Q: The target is H/ACA ribonucleoprotein complex subunit 2. The structures here are modelled, and whether a substitution strengthens, weakens or preserves binding was also judged by computation, not by measurement.
Target sequence: MEISERATPLADDTLSKELTNLVTSCSTQKQVKKGANEATKALNRGLAEIIIIAADTTPLEIVLHLPLLCEDKNVPYVFVSSKKDLGRACGTSRNVVAVAIVKNDRSNQTEKIKNIKDKCERLFINA
Starting binder: MARRLRGRERRRVLRRIRREYKRLVREYPDSFGEGDSLEDLEEVVDEDPAATYAEAVALGIIEAQ

The predicted pose of the binder on its target:
């Protein structure tokens, strides 16, 4: 297992569990876009609240535009260690290399999203 | 703010991005997850100049400013 130093900030175990739980909950509200393509599209269109990226993506270069784009769009992002775990959170046995949590004003997940955004932003400041 | 590529320079960078994507598909056919296609990513990266710049830096085609 190799996690690149470029996969920064990396969520600790506690935050990783909160992120995967959020992904699962938001999936039932249709607030999850799976894959690097859909995450990039959500960012381009201003819909993304949080971007979650798998640090074990090989080659990592296929997701490394996401941090830069998030910084340009002022969207919090964070790496998690396993694309398989991220896929499982999305309800699939296949790998998912990136996820976007997208805006939905009618969602019952709005407060959870806000709290996790704050946690991710704190990691970004300290990274 | 991230730098945006202009006109002719942007088109040159997009051609280089396409070339890198073809190499990546050949070298790493099993690395992409559910719902990902490098052809689709090329289109999405082309859609927004900020995304074009971000991808060019990520692939090492240009240096970050």
């Amino acid at each position: 297992m190799e996690i690149s130093e470029r996969a920064t900030p990396l969520a600790d175990d506690t935050l990783s569990k909160e992120l995967t739980n959020l992904v699962t909950s938001c999936s039932t509200q249709k607030q999850v876009k799976k894959g690097a393509n859909e995450a990039t599209k959500a960012l381009n269109r201003g819909l993304a609240e949080i971007i979650i990226i798998a640090a074990d993506t090989t080659p990592l270069e296929i997701v490394l535009h996401l941090p830069l784009l998030c910084e340009d769009k002022n969207v919090p992002y964070v790496f998690v260690s396993s694309k398989k775990d991220l896929g499982r959170a999305c309800g699939t046995s296949r790998n998912v290399v990136a996820v976007a949590i997208v805006k939905n004003d009618r969602s019952n997940q709005t407060e959870k999203i806000k709290n996790i955004k704050d946690k991710c932003e704190r990691l970004f400041i300290n990274a | 703010m991230a730098r945006r590529l202009r006109g002719r320079e942007r088109r040159r960078v997009l051609r280089r991005i396409r070339r890198e994507y073809k190499r990546l598909v050949r070298e790493y056919p099993d690395s992409f997850g559910e719902g990902d296609s490098l052809e689709d990513l090329e289109e999405v990266v082309d859609e927004d100049p900020a995304a074009t710049y971000a991808e060019a830096v990520a692939l090492g085609i240009i240096e970050a400013q």
The first mutant changes that starting binder by E34M and E47R. In a loop, E34 hydrogen-bonds to target T92, packs on R94 and shares a backbone hydrogen bond with N95. On helix 2, E47 forms a salt bridge with target R45. Would E34M plus E47R be expected to raise or lower binding?

A: Lower it, most likely. M34 still packs on T92 and R94 and keeps the backbone bond, but the T92 hydrogen bond is gone. R47 has no lasting contact, probably because its positive charge is repelled by target R45. The starting binder remains the running best.

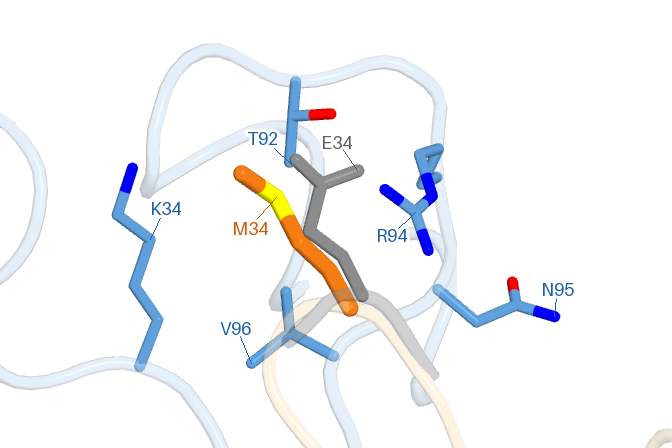
E34M, with the old side chain in gray, the new one in orange and target residues including T92, R94 and N95 in blue. Each close-up shows one of several predicted models, with close polar atoms joined by dashes; the discussion ignores those that don't recur across predictions.

Q: The next mutant carries A50S and A51P, both on helix 3. A50 only grazes target L69 and D72, while A51 packs on L69. True or false: the binder no longer binds the target as well as the running best.

A: True; it is predicted to bind less well. S50 touches nothing steadily, and P51 packs on target T40 and N44 instead of L69. E34 also loses its contacts with T92, R94 and N95. Proline fits poorly inside helices, which may be why the interface shifts. Neither substitution is kept.

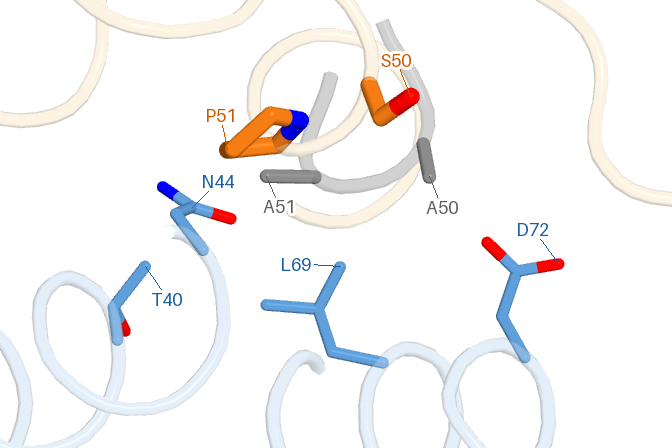
A50S and A51P, shown with target residues T40, N44, L69 and D72.

Q: Now E47Y and D48E. E47 pairs with target R45; D48, in the loop after helix 2, packs on N44 and forms a salt bridge with K73. How should this mutant be ranked against the running best?

A: Below it, by prediction. Y47 makes no steady contact, and E48 still packs on N44 but loses K73. Two salt bridges disappear, a likely cost beside a positively charged part of the target. The running best is unchanged.

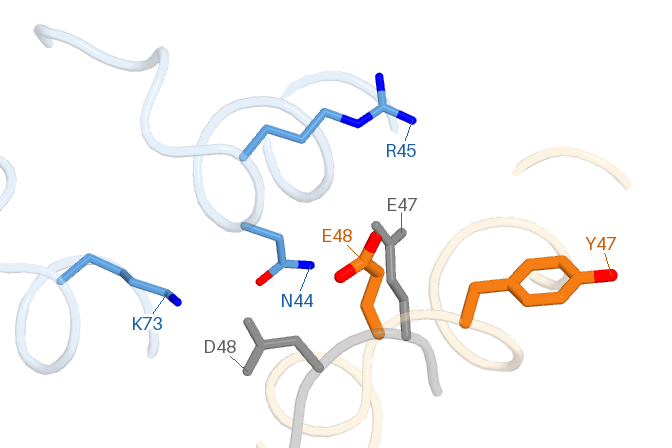
E47Y and D48E, shown with target residues N44, R45 and K73.

Q: S31N and E47L come next. S31's side chain hydrogen-bonds to the backbone of target T58, and E47 again pairs with R45. Would this raise or lower binding?

A: Lower it, and by a wide margin, according to the model. The complex has no reliable predicted placement, so no new contacts can be read. Leucine cannot pair with R45's charge, which may contribute, but the two substitutions are not separated. Both are dropped.

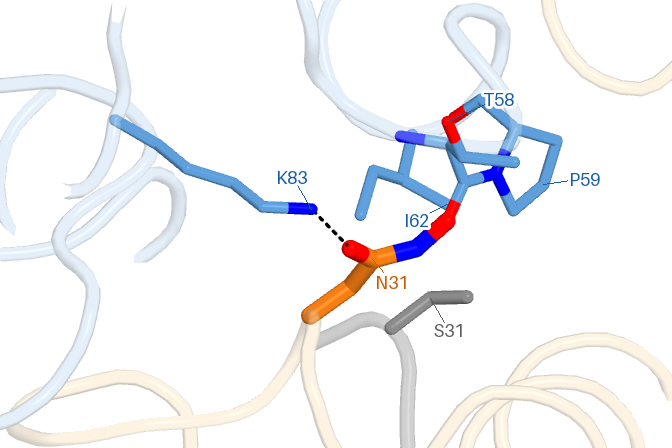
S31N, shown with target residues T58, P59, I62 and K83.

Q: The following mutant has D48E and A54T. D48 packs on target N44 and pairs with K73; A54, on helix 3, packs on H65, L68 and L69. True or false: it no longer binds as well as the running best.

A: True; weaker binding is predicted. E48 keeps N44 but not K73, and T54 keeps H65 and L68 but not L69. New contacts to target N37 and K41 appear elsewhere without rescuing the ranking. Threonine is larger and more polar than alanine, so it may suit this greasy patch less well. The running best stands.

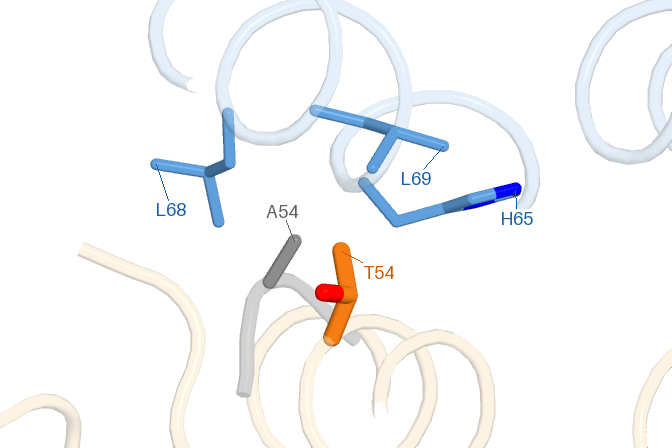
A54T, shown with target residues H65, L68 and L69.

Q: Next are S37A and A58M. S37, in a loop, uses its backbone to hydrogen-bond with target N37. A58, on helix 3, packs on L64 and H65. How does this mutant rank?

A: Far below the running best, by prediction, with no dependable pose from which to read contacts. Alanine at 37 could still offer its backbone, so the much bulkier M58 is the likelier suspect, though nothing here isolates it. Neither change is carried forward.

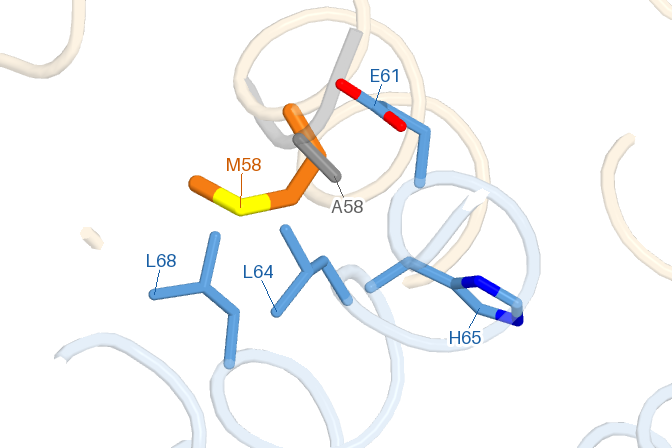
A58M, shown with target residues E61, L64, H65 and L68.

Q: M1V and E47W are tried together. M1 brushes target D72, and E47 holds its salt bridge with R45. Is binding expected to rise or fall?

A: Fall, most likely. V1 has no lasting contact. W47 packs on target K41 but gives up the R45 pairing, and neighboring V44 loses both its packing on K41 and its backbone hydrogen bond to target N44. A large neutral ring probably does not replace glutamate's charge here. The running best stays put.

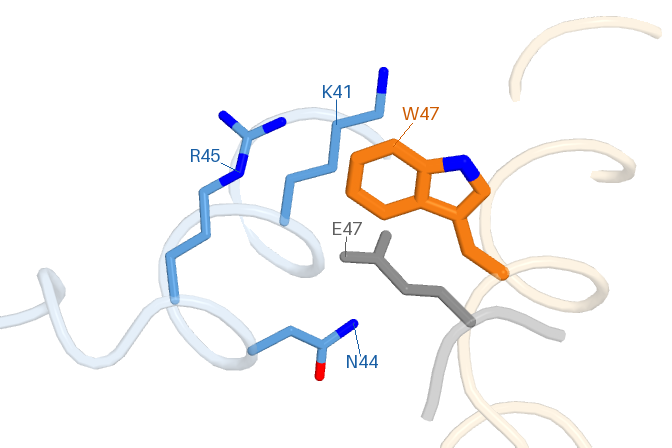
E47W, shown with target residues K41, N44 and R45.

Q: Consider A51L and V57L on helix 3. A51 packs on target L69, V57 on L68. True or false: the binder no longer binds as well as the running best.

A: True, and the predicted drop is large. The model gives no trustworthy arrangement of the two chains. Both replacements are larger, so crowding against the target is a plausible cause, but which one matters more is unknown. Both are set aside.

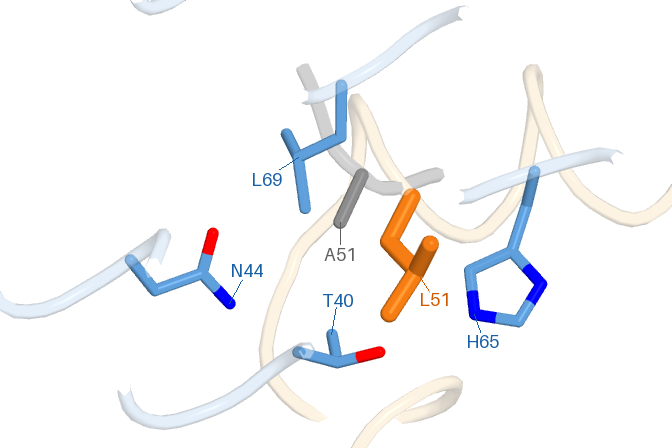
A51L, shown with target residues T40, N44, H65 and L69.

Q: F32E and S37H affect two loop positions. F32 packs on target I62, and S37's backbone bonds to N37. Where does this mutant rank?

A: About level with the running best, by prediction. E32 merely grazes K83 and N95, and H37 grazes N37. Binder L38 now packs on I62, which may make up for the lost phenylalanine, although E34 loses its hydrogen bonds to T92 and N95. With no gain, the substitutions are not adopted.

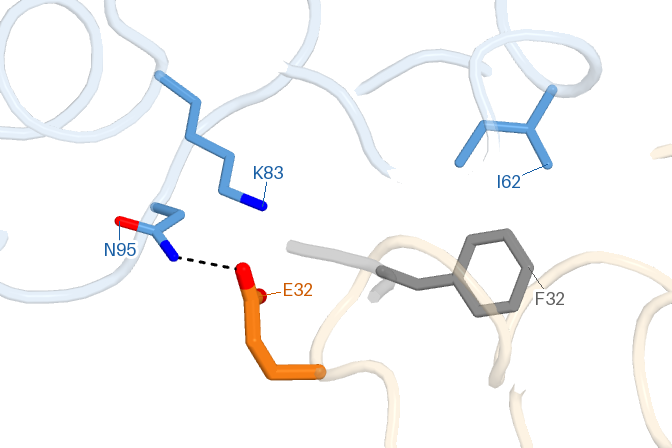
F32E, shown with target residues I62, K83 and N95.

Q: S31N returns, this time with E55L. S31 bonds to the backbone of target T58; E55, on helix 3, hydrogen-bonds to H65 and packs on it. Would this raise or lower binding?

A: Raise it, and by a large margin, in the prediction. N31 keeps the T58 bond, adds one to K83 and packs on I62 and V97. L55 still packs on H65 without the hydrogen bond. Elsewhere, Y21 gains a bond to target N37 and L24 reaches I62, while E34 lets go of T92, R94 and N95. A greasy leucine may suit this largely nonpolar patch better than a charged glutamate, but the credit cannot be divided. Both substitutions join the running best.

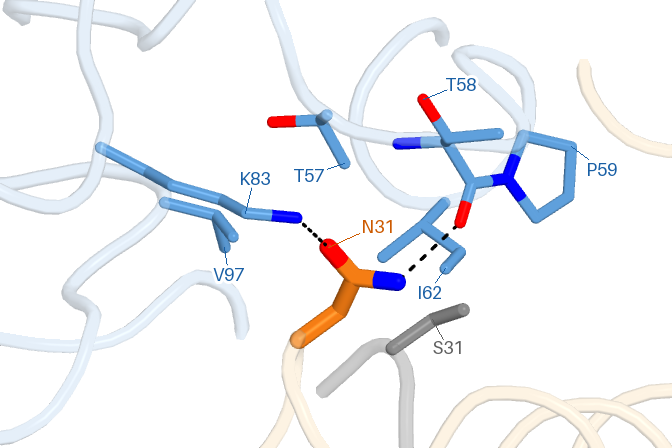
S31N, shown with target residues T57, T58, P59, I62, K83 and V97.

Q: On that new background come E34L and E47S. E34 now has no steady target contact, while E47 packs on R45 and forms a salt bridge with it. True or false: this mutant binds less well than the running best.

A: True, and far less well, by prediction. L34 only skims R94. S47 hydrogen-bonds to target N44 but, being uncharged, cannot keep the salt bridge. That loss may matter, though L34 is not excluded as a cause. The running best keeps both glutamates.

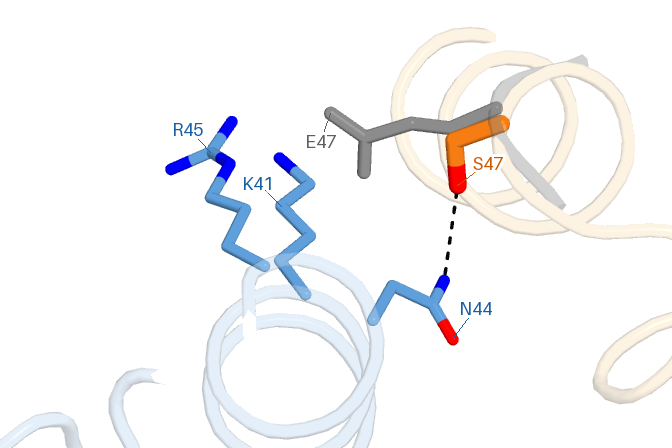
E47S, shown with target residues K41, N44 and R45.

Q: V45T, on helix 2, and A64E, near the binder's end, alter two residues with no steady target contact. How should the mutant be ranked?

A: Above the running best, a plain predicted improvement. T45 still touches nothing, and E64 only brushes L68. E47 gains a hydrogen bond to target N44, while V44 stops packing on N37. These small changes do not really explain the result. V45T and A64E are both kept.

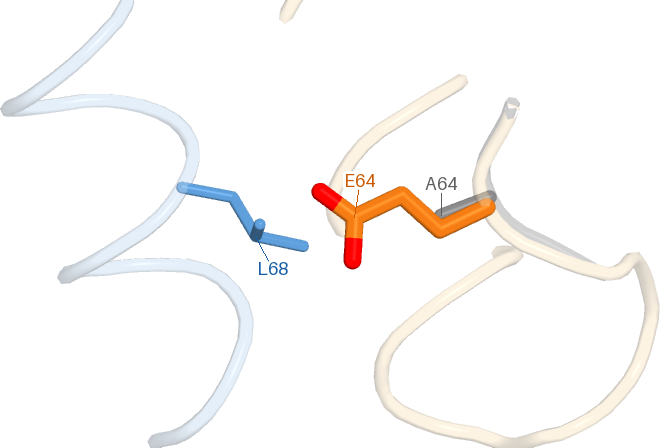
A64E, shown with target residue L68.

Q: Next, L55S and A58H on helix 3. L55 packs on target H65, and A58 packs on L64 and H65. Should binding rise or fall?

A: Fall sharply, according to the prediction, which offers no convincing pose. Serine is smaller and more polar than leucine, and histidine is bulkier than alanine, so either could disturb this patch. L55 and A58 stay in the running best.

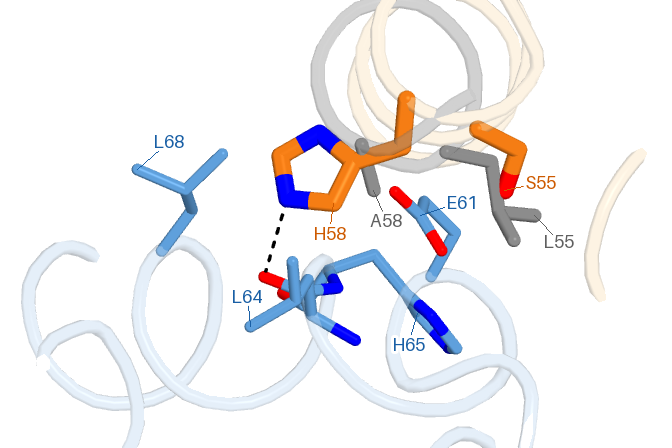
L55S and A58H, shown with target residues E61, L64, H65 and L68.

Q: V44N and D48S alter the end of helix 2 and the loop after it. V44 packs on target T40 and K41, and its backbone bonds to target N44. D48 packs on N44 and pairs with K73. True or false: this mutant no longer binds as well as the running best.

A: False; it is predicted to bind about as well. The new N44 keeps V44's contacts and adds a side-chain hydrogen bond to the backbone of target N37. S48 hydrogen-bonds to target N44 but loses K73. The added polar contacts may offset the lost charge pairing. The running best does not change.

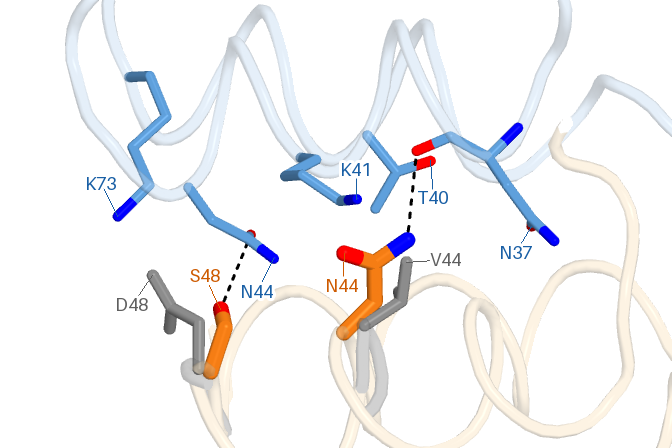
V44N and D48S, shown with target residues N37, T40, K41, N44 and K73.

Q: N31F and L59F introduce two aromatic rings. N31 bonds to T58's backbone and to K83, and packs on I62 and V97; L59, on helix 3, grazes E61. How does this mutant rank?

A: Far below the running best, by prediction. F31 packs on T58, I62, K83 and V97, and F59 packs on E61. Yet phenylalanine's side chain cannot make N31's hydrogen bonds, a probable cost, while F59's share is unknown. Both are rejected.

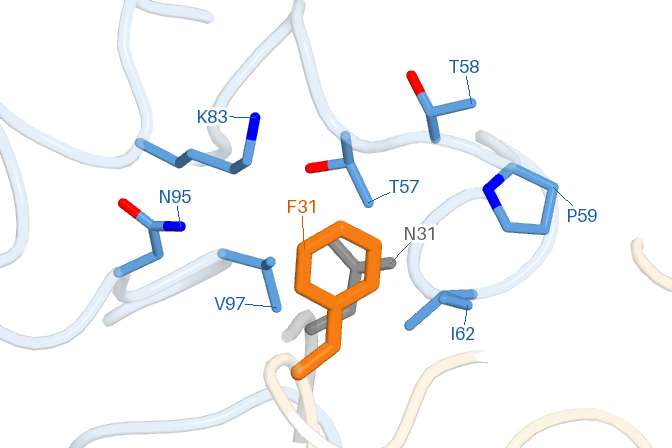
N31F, shown with target residues including T58, I62, K83 and V97.

Q: N31S restores the original serine, alongside A50M. N31 has the contacts just described, and A50 grazes target L69 and D72. Would binding rise or fall?

A: Neither; it would probably stay about the same. S31 keeps the bond to T58's backbone but loses K83, I62 and V97. M50 packs on L69 and D72, which may compensate. The running best retains N31 and A50.

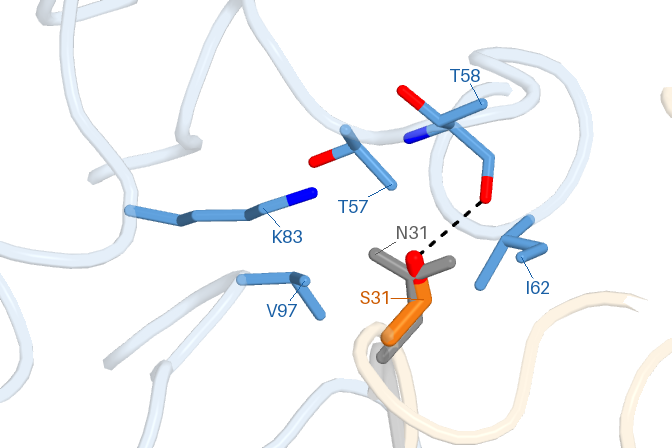
N31S, shown with target residues T57, T58, I62, K83 and V97.

Q: Finally, D40A and D48P. On helix 2, D40 forms a salt bridge with target K41, though it also sits near the like-charged E38. D48 packs on N44 and pairs with K73. True or false: the binder no longer binds as well as the running best.

A: True; a large loss is predicted. A40 packs on target N37 and P48 barely meets N44, so both salt bridges vanish. Lost charge pairing is a reasonable explanation, though proline's rigidity may also contribute. Neither substitution is accepted.

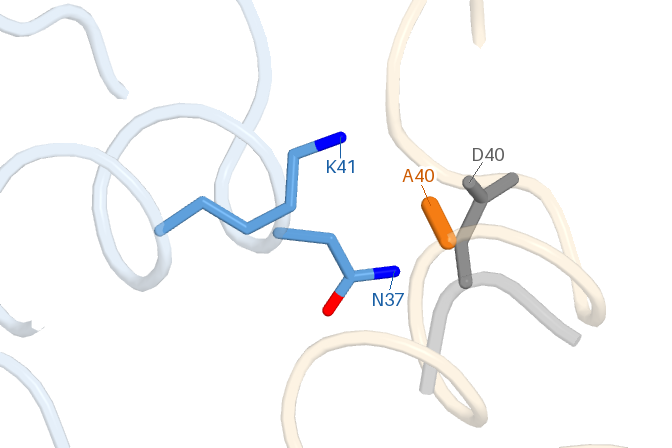
D40A, shown with target residues N37 and K41.

Q: Which design ends up best overall?

A: The one carrying S31N, E55L, V45T and A64E, predicted to bind far better than the starting binder.
Final binder: MARRLRGRERRRVLRRIRREYKRLVREYPDNFGEGDSLEDLEEVTDEDPAATYALAVALGIIEEQ

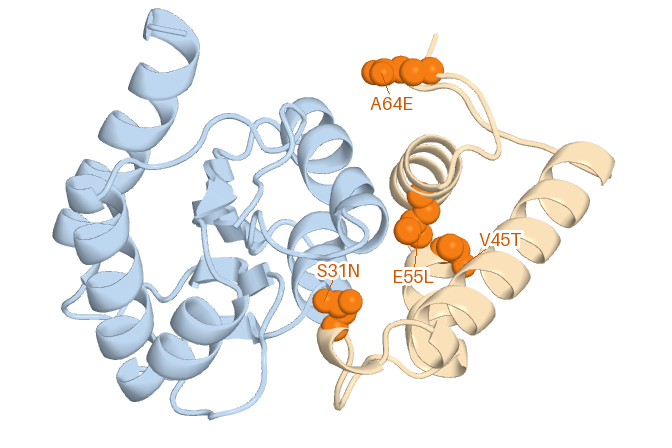
The whole final complex, with the target in pale blue, the binder in pale orange and the side chains that differ from the start as orange spheres.

Q: What, then, does this target want from a binder?

A: The predictions favor three things. First, helix 3 should lay a compact, mostly nonpolar face on target L64, H65 and L68: A54, L55, V57 and A58. Larger side chains at 51, 57 and 58, proline at 51 and serine at 55 all appear in weakened mutants, though always with a partner change.

Second, helix 2 and the loop after it should present acids to the target's K41, R45 and K73, through D40, E43, E47 and D48. Every replacement of E47 tried (R, Y, L, W, S) falls in a weakened mutant, so keeping glutamate is the safer choice. D48 is less clear: serine there, together with V44N, is predicted to hold level.

Third, position 31 needs a small polar side chain that can bond to T58's backbone. Asparagine and serine both do so; phenylalanine does not, and its mutant falls far. Nearby, L24 and F32 pack around P59 and I62, but F32 may be replaceable, since F32E with S37H holds level.

Avoid, then, positive charge facing R45, bulk or proline along helix 3's tight contacts, and aromatic rings at 31. Because every mutant pairs two substitutions, these remain leanings, not proofs.